The target was a bacterial helix-turn-helix domain protein, and the binder an antibody Fv. Every structure and binding effect described here was predicted by computation, not measured.

Target sequence: MIQLDIVFGAPVRYIQSMAEEIKRLFTVNEACTYLSISRMSLYRMMERKEIAPVKIGNRTLFDKRDLDEFIEKAKK

Starting design: VH: QVQLVESGAEVKKPGSSVKVSCKASGGTFSTPYISWVRQAPGRGLEWMGRFDAEDDSTNYAQNFPGRVTITADKSTSTVYMELRSLTSDDTAVYYCARDPPPGVLDVWGQGTMVTVSS VL: AIRMTQSPSTLSASVGDRVTITCRASQTINRDLAWYQQKPGKAPKLLIYDASKLQSGVPSRFSGSGSGTEFTLTISSLQPDDFATYYCQQEDSSGLITFGQGTRLEIK

Structure prediction before any mutation:
Amino acid sequence: MIQLDIVFGAPVRYIQSMAEEIKRLFTVNEACTYLSISRMSLYRMMERKEIAPVKIGNRTLFDKRDLDEFIEKAKK
Amino acid sequence: QVQLVESGAEVKKPGSSVKVSCKASGGTFSTPYISWVRQAPGRGLEWMGRFDAEDDSTNYAQNFPGRVTITADKSTSTVYMELRSLTSDDTAVYYCARDPPPGVLDVWGQGTMVTVSS
Amino acid sequence: AIRMTQSPSTLSASVGDRVTITCRASQTINRDLAWYQQKPGKAPKLLIYDASKLQSGVPSRFSGSGSGTEFTLTISSLQPDDFATYYCQQEDSSGLITFGQGTRLEIK
């Protein structure tokens, strides 16, 4: 639903989207939710090198850009 | 080589709480997840929840609303499960289990018997 | 939550028999399924994960198959050590784990 309140000639929805913090790194749990897959499936994808994790210390994270690219490949 | 050792058996009164410990030996929290599973006498397995050692998050089964808290002490490689507002239906063996990639329960503790009776 | 239904609930068999246990999910879970063996007084033991992959140290007479909603555990030639209760298990995309109700395999 598009919000009709206008600020400086731009729709409020557009302005809110531009002001929202962009989340780059997803935890395993967040990536599973984002892709609608199990942890088992996500680790299977990593094992097959279908997605590469971002390791920071001992943490296993995922770049949103890589998740989005996986989704785009799955459409084709 | 990794072993999970649980705390000893407990006898509790209805309405009280129990806190079971699960200590990893032969390793550390290098495995990111520990799950808790219980089994009433003669009954099947029931998953209660999971602790994620990477970000300290938890995930709880829906059939224990507000009754379960899972915590950890990383300095001692120990995870705790607290079950509150006990009834006789909570009499069971409580297992902790390692939950590594690929996301299955591959190492189990010996189980902790919790008996709830008047 | 996804419900897991095992059949049969109890199975009687003789040493040497081929045994099949079925697990049915209430909705599609692809290959996100594990099988466990449990003997009385003992913790469960992981046998099979990813529907068909054998855990290290599990005898090759155990096998798993299936995808989607129907899965099977097969023991090709039953041994005395195989009399136990067997559980299937899945984890959904929300991270919730559920087990089947169990199948007790008895000596005939």

The starting Fv could not be placed on the target with confidence. It was the first parent sequence, the best design so far against which a candidate was compared. Numbering is sequential along VH, VL and the target, rather than following an antibody scheme.

## Candidate 1

The predicted verdict on VH T31->S + VH P102->I was essentially unchanged binding. The mutations removed a methyl group in CDR-H1 and a rigid ring in CDR-H3. Neither parent nor candidate had a reliable pose, so there were no contacts to interpret. Neither mutation was kept.

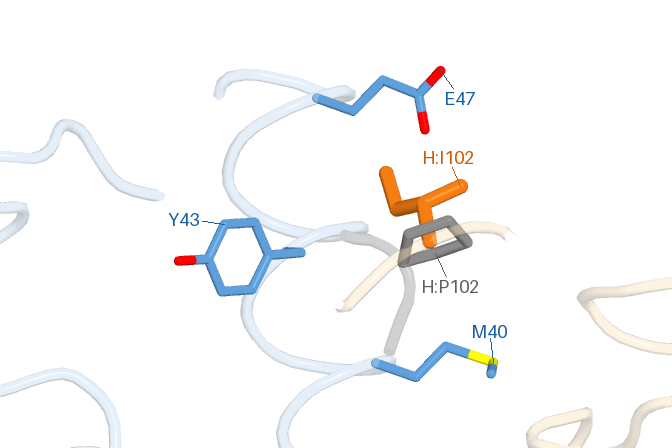
VH P102->I beside target M40, Y43 and E47, with the old side chain gray, the new one orange and target residues blue. In every panel, a dashed line is a polar contact in that particular model; a bond that most other predictions lack is treated as absent in the text.

## Candidate 2

For VH D55->L, the predicted outcome was a loss of affinity. A CDR-H2 carboxylate became a hydrophobic side chain, which may have cost a polar interaction, but both poses were too uncertain to tell. D55 stayed.

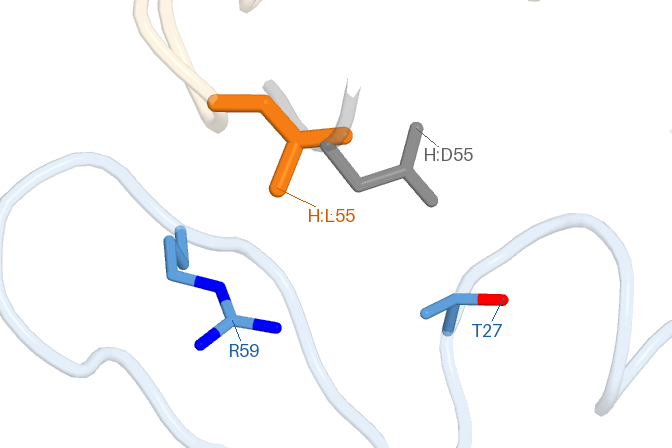
VH D55->L with target T27 and R59.

## Candidate 3

Carrying VL R31->Q, the binder was predicted to bind about as well as the parent sequence. Removing this positive charge from CDR-L1 left the placement unresolved, and the mutation was dropped.

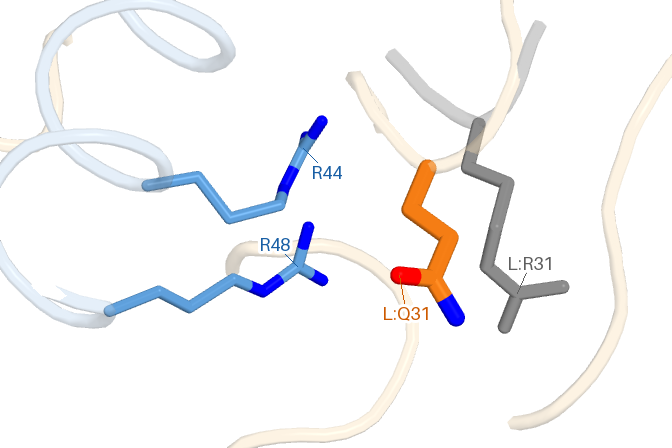
VL R31->Q with target R44 and R48.

## Candidate 4

The modelled grip of the VH S57->E variant tightened, and a credible pose appeared. The CDR-H2 glutamate lay against target T27, in a loop, and hydrogen-bonded to both T27 and N29, in the adjoining helix. Its longer reach and hydrogen-bond acceptors probably outweighed the nearby negative charge of target E30. This became the parent sequence.

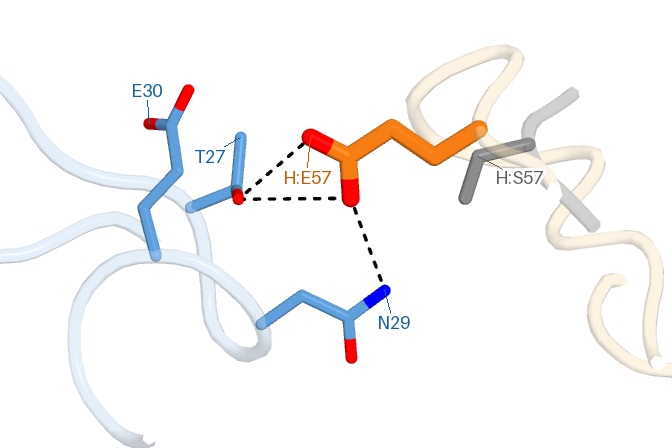
VH S57->E with target T27, N29 and E30.

## Candidate 5

The computed verdict on VH P101->S + VL S94->I was reduced binding. In the parent, P101 of CDR-H3 rested on target Y43, while S94 of CDR-L3 only grazed target T33. The candidate lost its defined pose. Less packing against the tyrosine or new bulk in CDR-L3 could have been responsible, and both mutations were discarded.

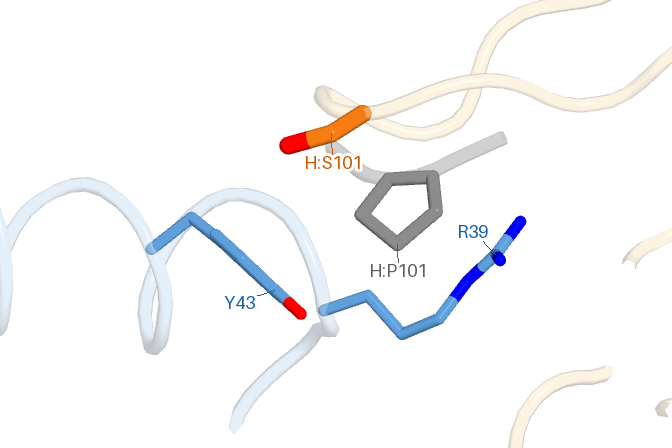
VH P101->S, laid onto the earlier design's pose, with target R39 and Y43.

## Candidate 6

For VL S93->Y, the prediction was no real change in affinity. Serine already sat against the target's S36 and I37 loop, and tyrosine met the same residues. The aromatic ring fitted but found no new partner, and it was not adopted.

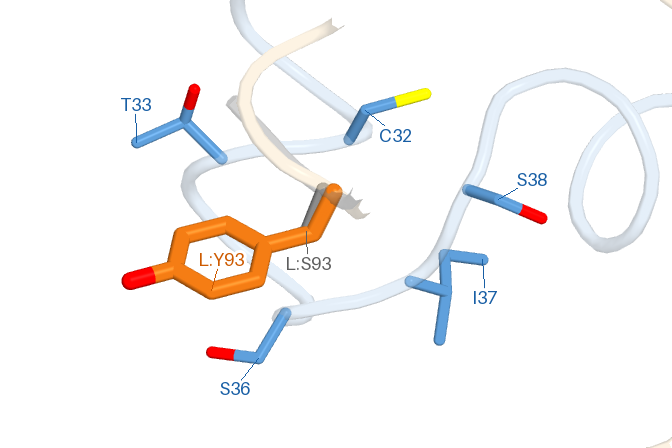
VL S93->Y with target C32, T33, S36, I37 and S38.

## Candidate 7

With VH R50->E + VL R31->Y, predicted binding was impaired relative to the parent sequence. R50 in CDR-H2 had lain against target R39, and VL R31 near target R44. Removing these like-charge pairings might have been expected to help, yet the pose became uncertain. Charge alone did not explain the result, and both arginines stayed.

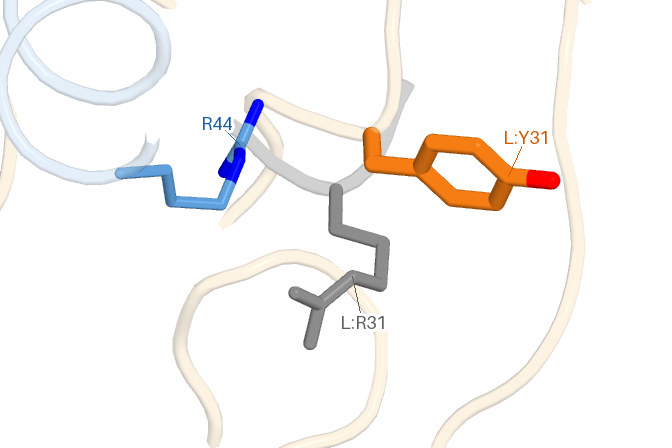
VL R31->Y with target R44.

## Candidate 8

The predicted grip of the VH E57->K + VH P102->R variant loosened, and no dependable pose remained. Lysine could not accept hydrogen bonds as E57 could at target T27 and N29. P102 had nestled against target M40, with a hydrogen bond between their backbones, and arginine brought a flexible, charged chain to that hydrophobic spot. Either mutation could have done the damage, and neither was kept.

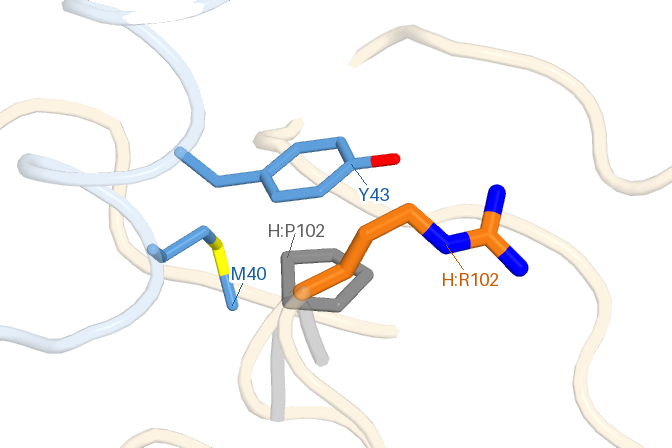
VH P102->R with target M40 and Y43.

## Candidate 9

The modelled verdict on VH G103->P was roughly unchanged binding. Glycine had scarcely reached target R39, whereas proline settled against R39, M40 and Y43 on one target helix. However, backbone hydrogen bonds from VH D99 to target R39 and from VH P102 to target M40 disappeared. The gains and losses apparently cancelled, and the parent stood.

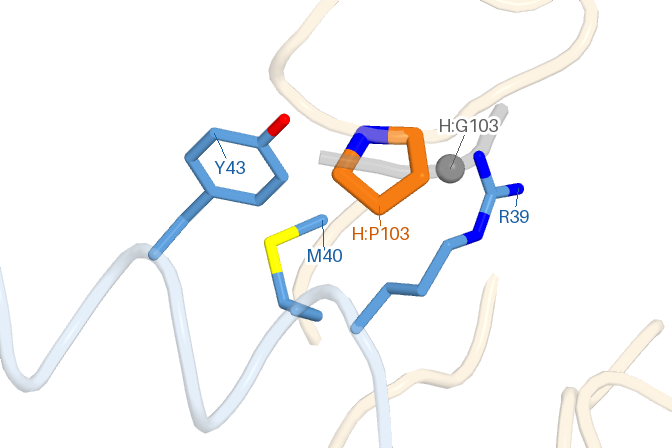
VH G103->P with target R39, M40 and Y43.

## Candidate 10

For VH P101->K + VH G103->P + VL S93->Y, the predicted outcome was a gain of affinity. K101 preserved the contact with target Y43, presumably through its long aliphatic stem. P103 pressed against target R39 and M40, and Y93 stayed on target S36 and I37. The backbone hydrogen bonds of VH D99 and P102 were lost again, as was VL D32's contact with target S38.

P103 and Y93 had each been neutral alone, but K101 was never tested separately, so the gain belonged to the combination. All three entered the parent sequence.

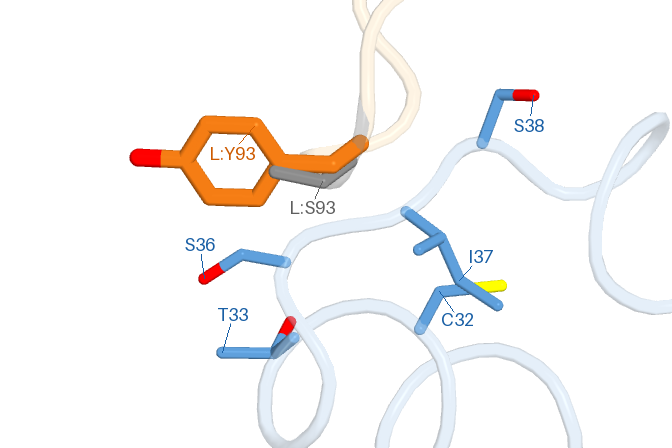
VL S93->Y with target C32, T33, S36, I37 and S38.

## Candidate 11

Carrying VH R50->L, the binder was predicted to bind less well than its parent. Leucine hardly reached target R39. VH E57 lost its hold on target T27, and VH N59 its hydrogen bond to target N29. VL D32 gained contacts with target S38 and S41, but VL R31 approached the like-charged target R48. R50 was retained, and may have helped position CDR-H2 despite its charge.

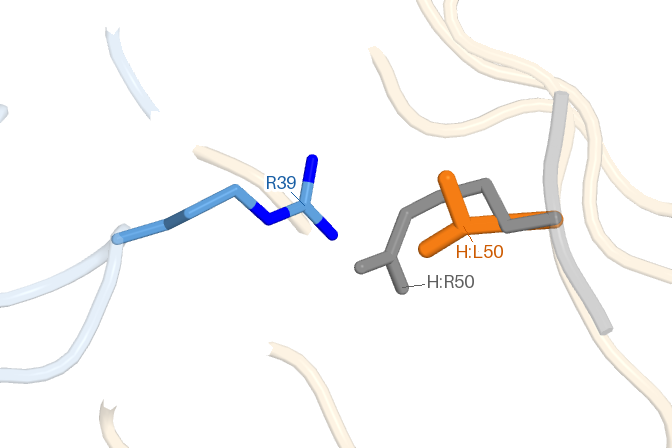
VH R50->L with target R39.

## Candidate 12

The computed grip of the VH D99->Q + VL R31->L + VL Y93->D variant loosened greatly, leaving no trustworthy pose. D99 in CDR-H3 had formed a salt bridge with target R39, which neutral glutamine could not reproduce. Y93 had covered target S36 and I37, an awkward place for a charge, while R31 had only brushed target R44. The first two losses seemed the likelier causes, though neither was isolated. The candidate was rejected.

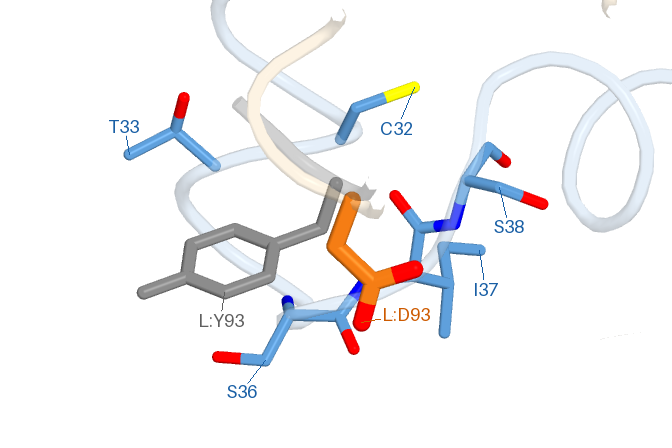
VL Y93->D, laid onto the earlier design's pose, with target C32, T33, S36, I37 and S38.

## Candidate 13

The predicted verdict on VH E57->D + VH K101->L + VH P103->A was sharply reduced binding. Aspartate kept the charge but, one carbon shorter, only skimmed target N29 and lost the hydrogen bonds. L101 still met target Y43, while A103 kept target R39 but gave up M40. VL D50 picked up target M40 without rescuing the candidate. Shorter reach at VH 57 and 103 was a plausible explanation, and the parent stood.

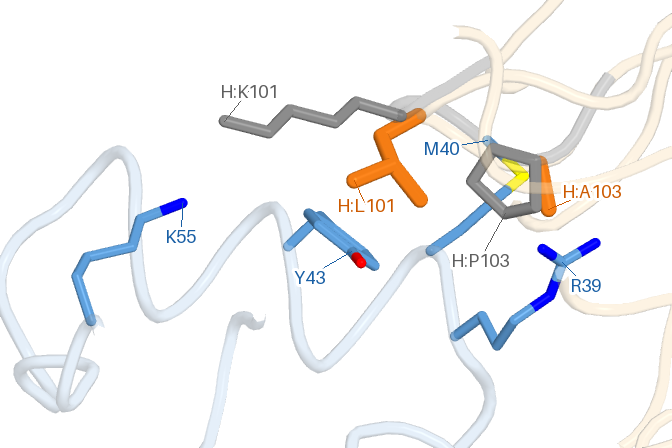
VH P103->A and VH K101->L with target R39, M40, Y43 and K55.

## Candidate 14

For the reversion VH E57->S, the computed outcome was a loss of affinity. Serine made only marginal contact with target N29. Nearby, VH E54 slipped off target N58, and VH D55 lost both target T27 and its salt bridge with target R59.

New interactions did not compensate: VH D52 hydrogen-bonded to target N29, VL D50 met target M40, and VL K53 paired with target E47. Glutamate was kept, apparently anchoring the surrounding CDR-H2 loop as well as making bonds of its own.

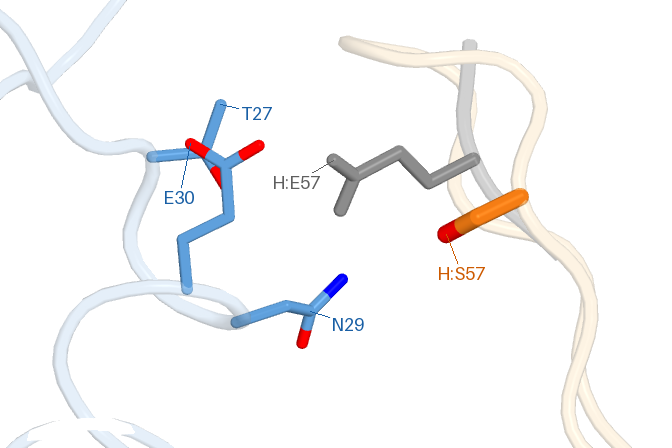
VH E57->S with target T27, N29 and E30.

## Candidate 15

With VH E54->Q + VH P100->E, predicted binding improved over the parent sequence. In CDR-H2, E54 had lain against target N58 and R59 and hydrogen-bonded to both the backbone and side chain of target T60. Q54 kept the backbone bond and lay along the strand at R59 and T60.

Position 100 in CDR-H3 had no lasting target contact before or after, while VL D50 gained contact with target M40. These shifts did not clearly explain the improvement or assign it to either mutation. Both were carried forward.

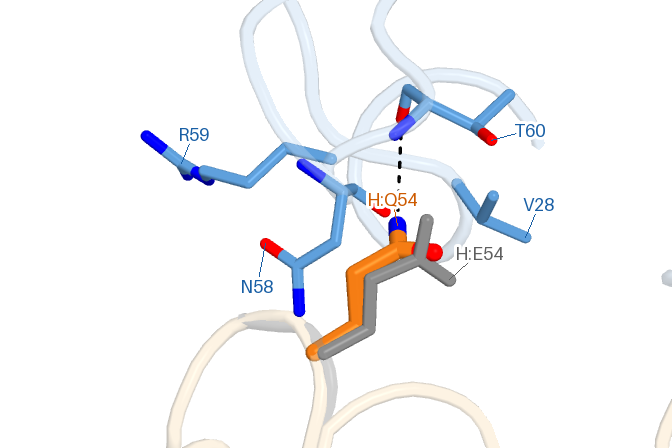
VH E54->Q with target V28, N58, R59 and T60.

## Candidate 16

The modelled grip of the VH P102->L variant loosened. Proline had fitted against target M40 and Y43, but the larger leucine barely reached either. VH K101 left target Y43 and VL D50 left target M40. A new contact between VH Y33 and target R39, and relief of the like-charge pairing of VH K101 with target K55, were not enough. Proline stayed, its ring probably helping to shape the loop in this pose.

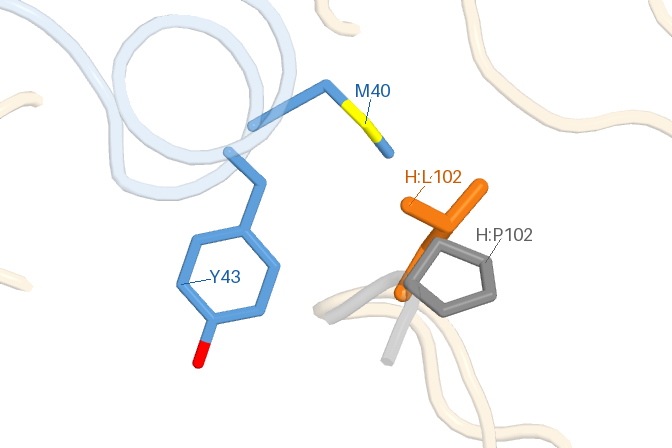
VH P102->L with target M40 and Y43.

## Candidate 17

The predicted verdict on VH P32->Y + VH L105->I was improved binding. Neither position, in CDR-H1 and CDR-H3 respectively, touched the target consistently before or after. Their neighbours did gain contacts: VH T31 with target N58, VH Y33 with target R39 and VH V104 with target M40. Meanwhile, VH R50 stopped resting on target R39. The effect was probably indirect, through loop shape, and both mutations were kept.

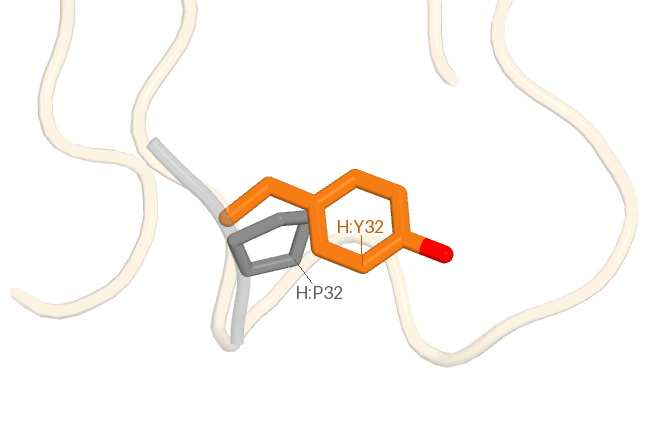
VH P32->Y, with no target residue close enough to be drawn.

## The resulting design

Candidate 17 was the best overall, with a confidently modelled interface and far better predicted binding than the start. It carried VH P32->Y + E54->Q + S57->E + P100->E + P101->K + G103->P + L105->I, together with VL S93->Y.

Final sequence: VH: QVQLVESGAEVKKPGSSVKVSCKASGGTFSTYYISWVRQAPGRGLEWMGRFDAQDDETNYAQNFPGRVTITADKSTSTVYMELRSLTSDDTAVYYCARDEKPPVIDVWGQGTMVTVSS VL: AIRMTQSPSTLSASVGDRVTITCRASQTINRDLAWYQQKPGKAPKLLIYDASKLQSGVPSRFSGSGSGTEFTLTISSLQPDDFATYYCQQEDYSGLITFGQGTRLEIK

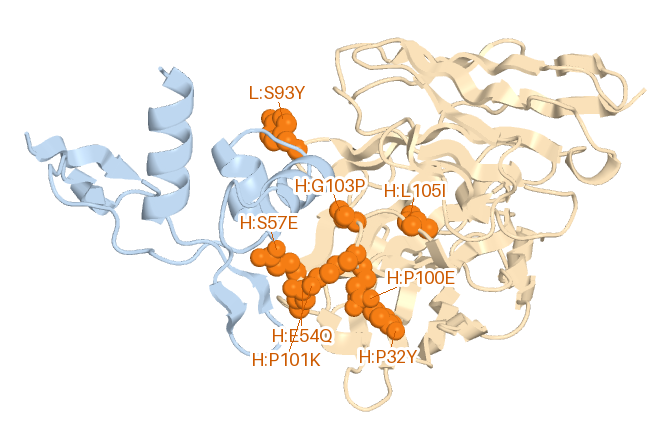
The whole final complex, with the target pale blue, the binder pale orange and side chains that differ from the start as orange spheres.

## What the predictions favored

The core of the site was the target helix bearing R39, M40, Y43 and R44. The predictions favored compact, nonpolar side chains from VH P102, P103 and V104 over M40, with the prolines and VH K101 against Y43. Carboxylates met the arginines: VH D99 and VL E91 paired with target R39, and VL D32 and D50 with target R44. VL Y93 covered target S36 and I37, although serine had done about as well alone.

The neighbouring patch called for polar groups with the right reach. VH E57 hydrogen-bonded to target N29, VH D55 formed a salt bridge with target R59, VH Q54 bonded to the backbone of target T60, and VH S30 to target N58.

The predictions argued against serine at VH 57 and leucine at VH 50, 55 or 102. Aspartate or lysine at VH 57 and removal of the VH D99 charge also looked unfavorable, but were tested only in combinations. Nearby like charges were not enough reason to mutate: VH R50 and E57 both had them, yet every candidate that replaced either was predicted to bind less well.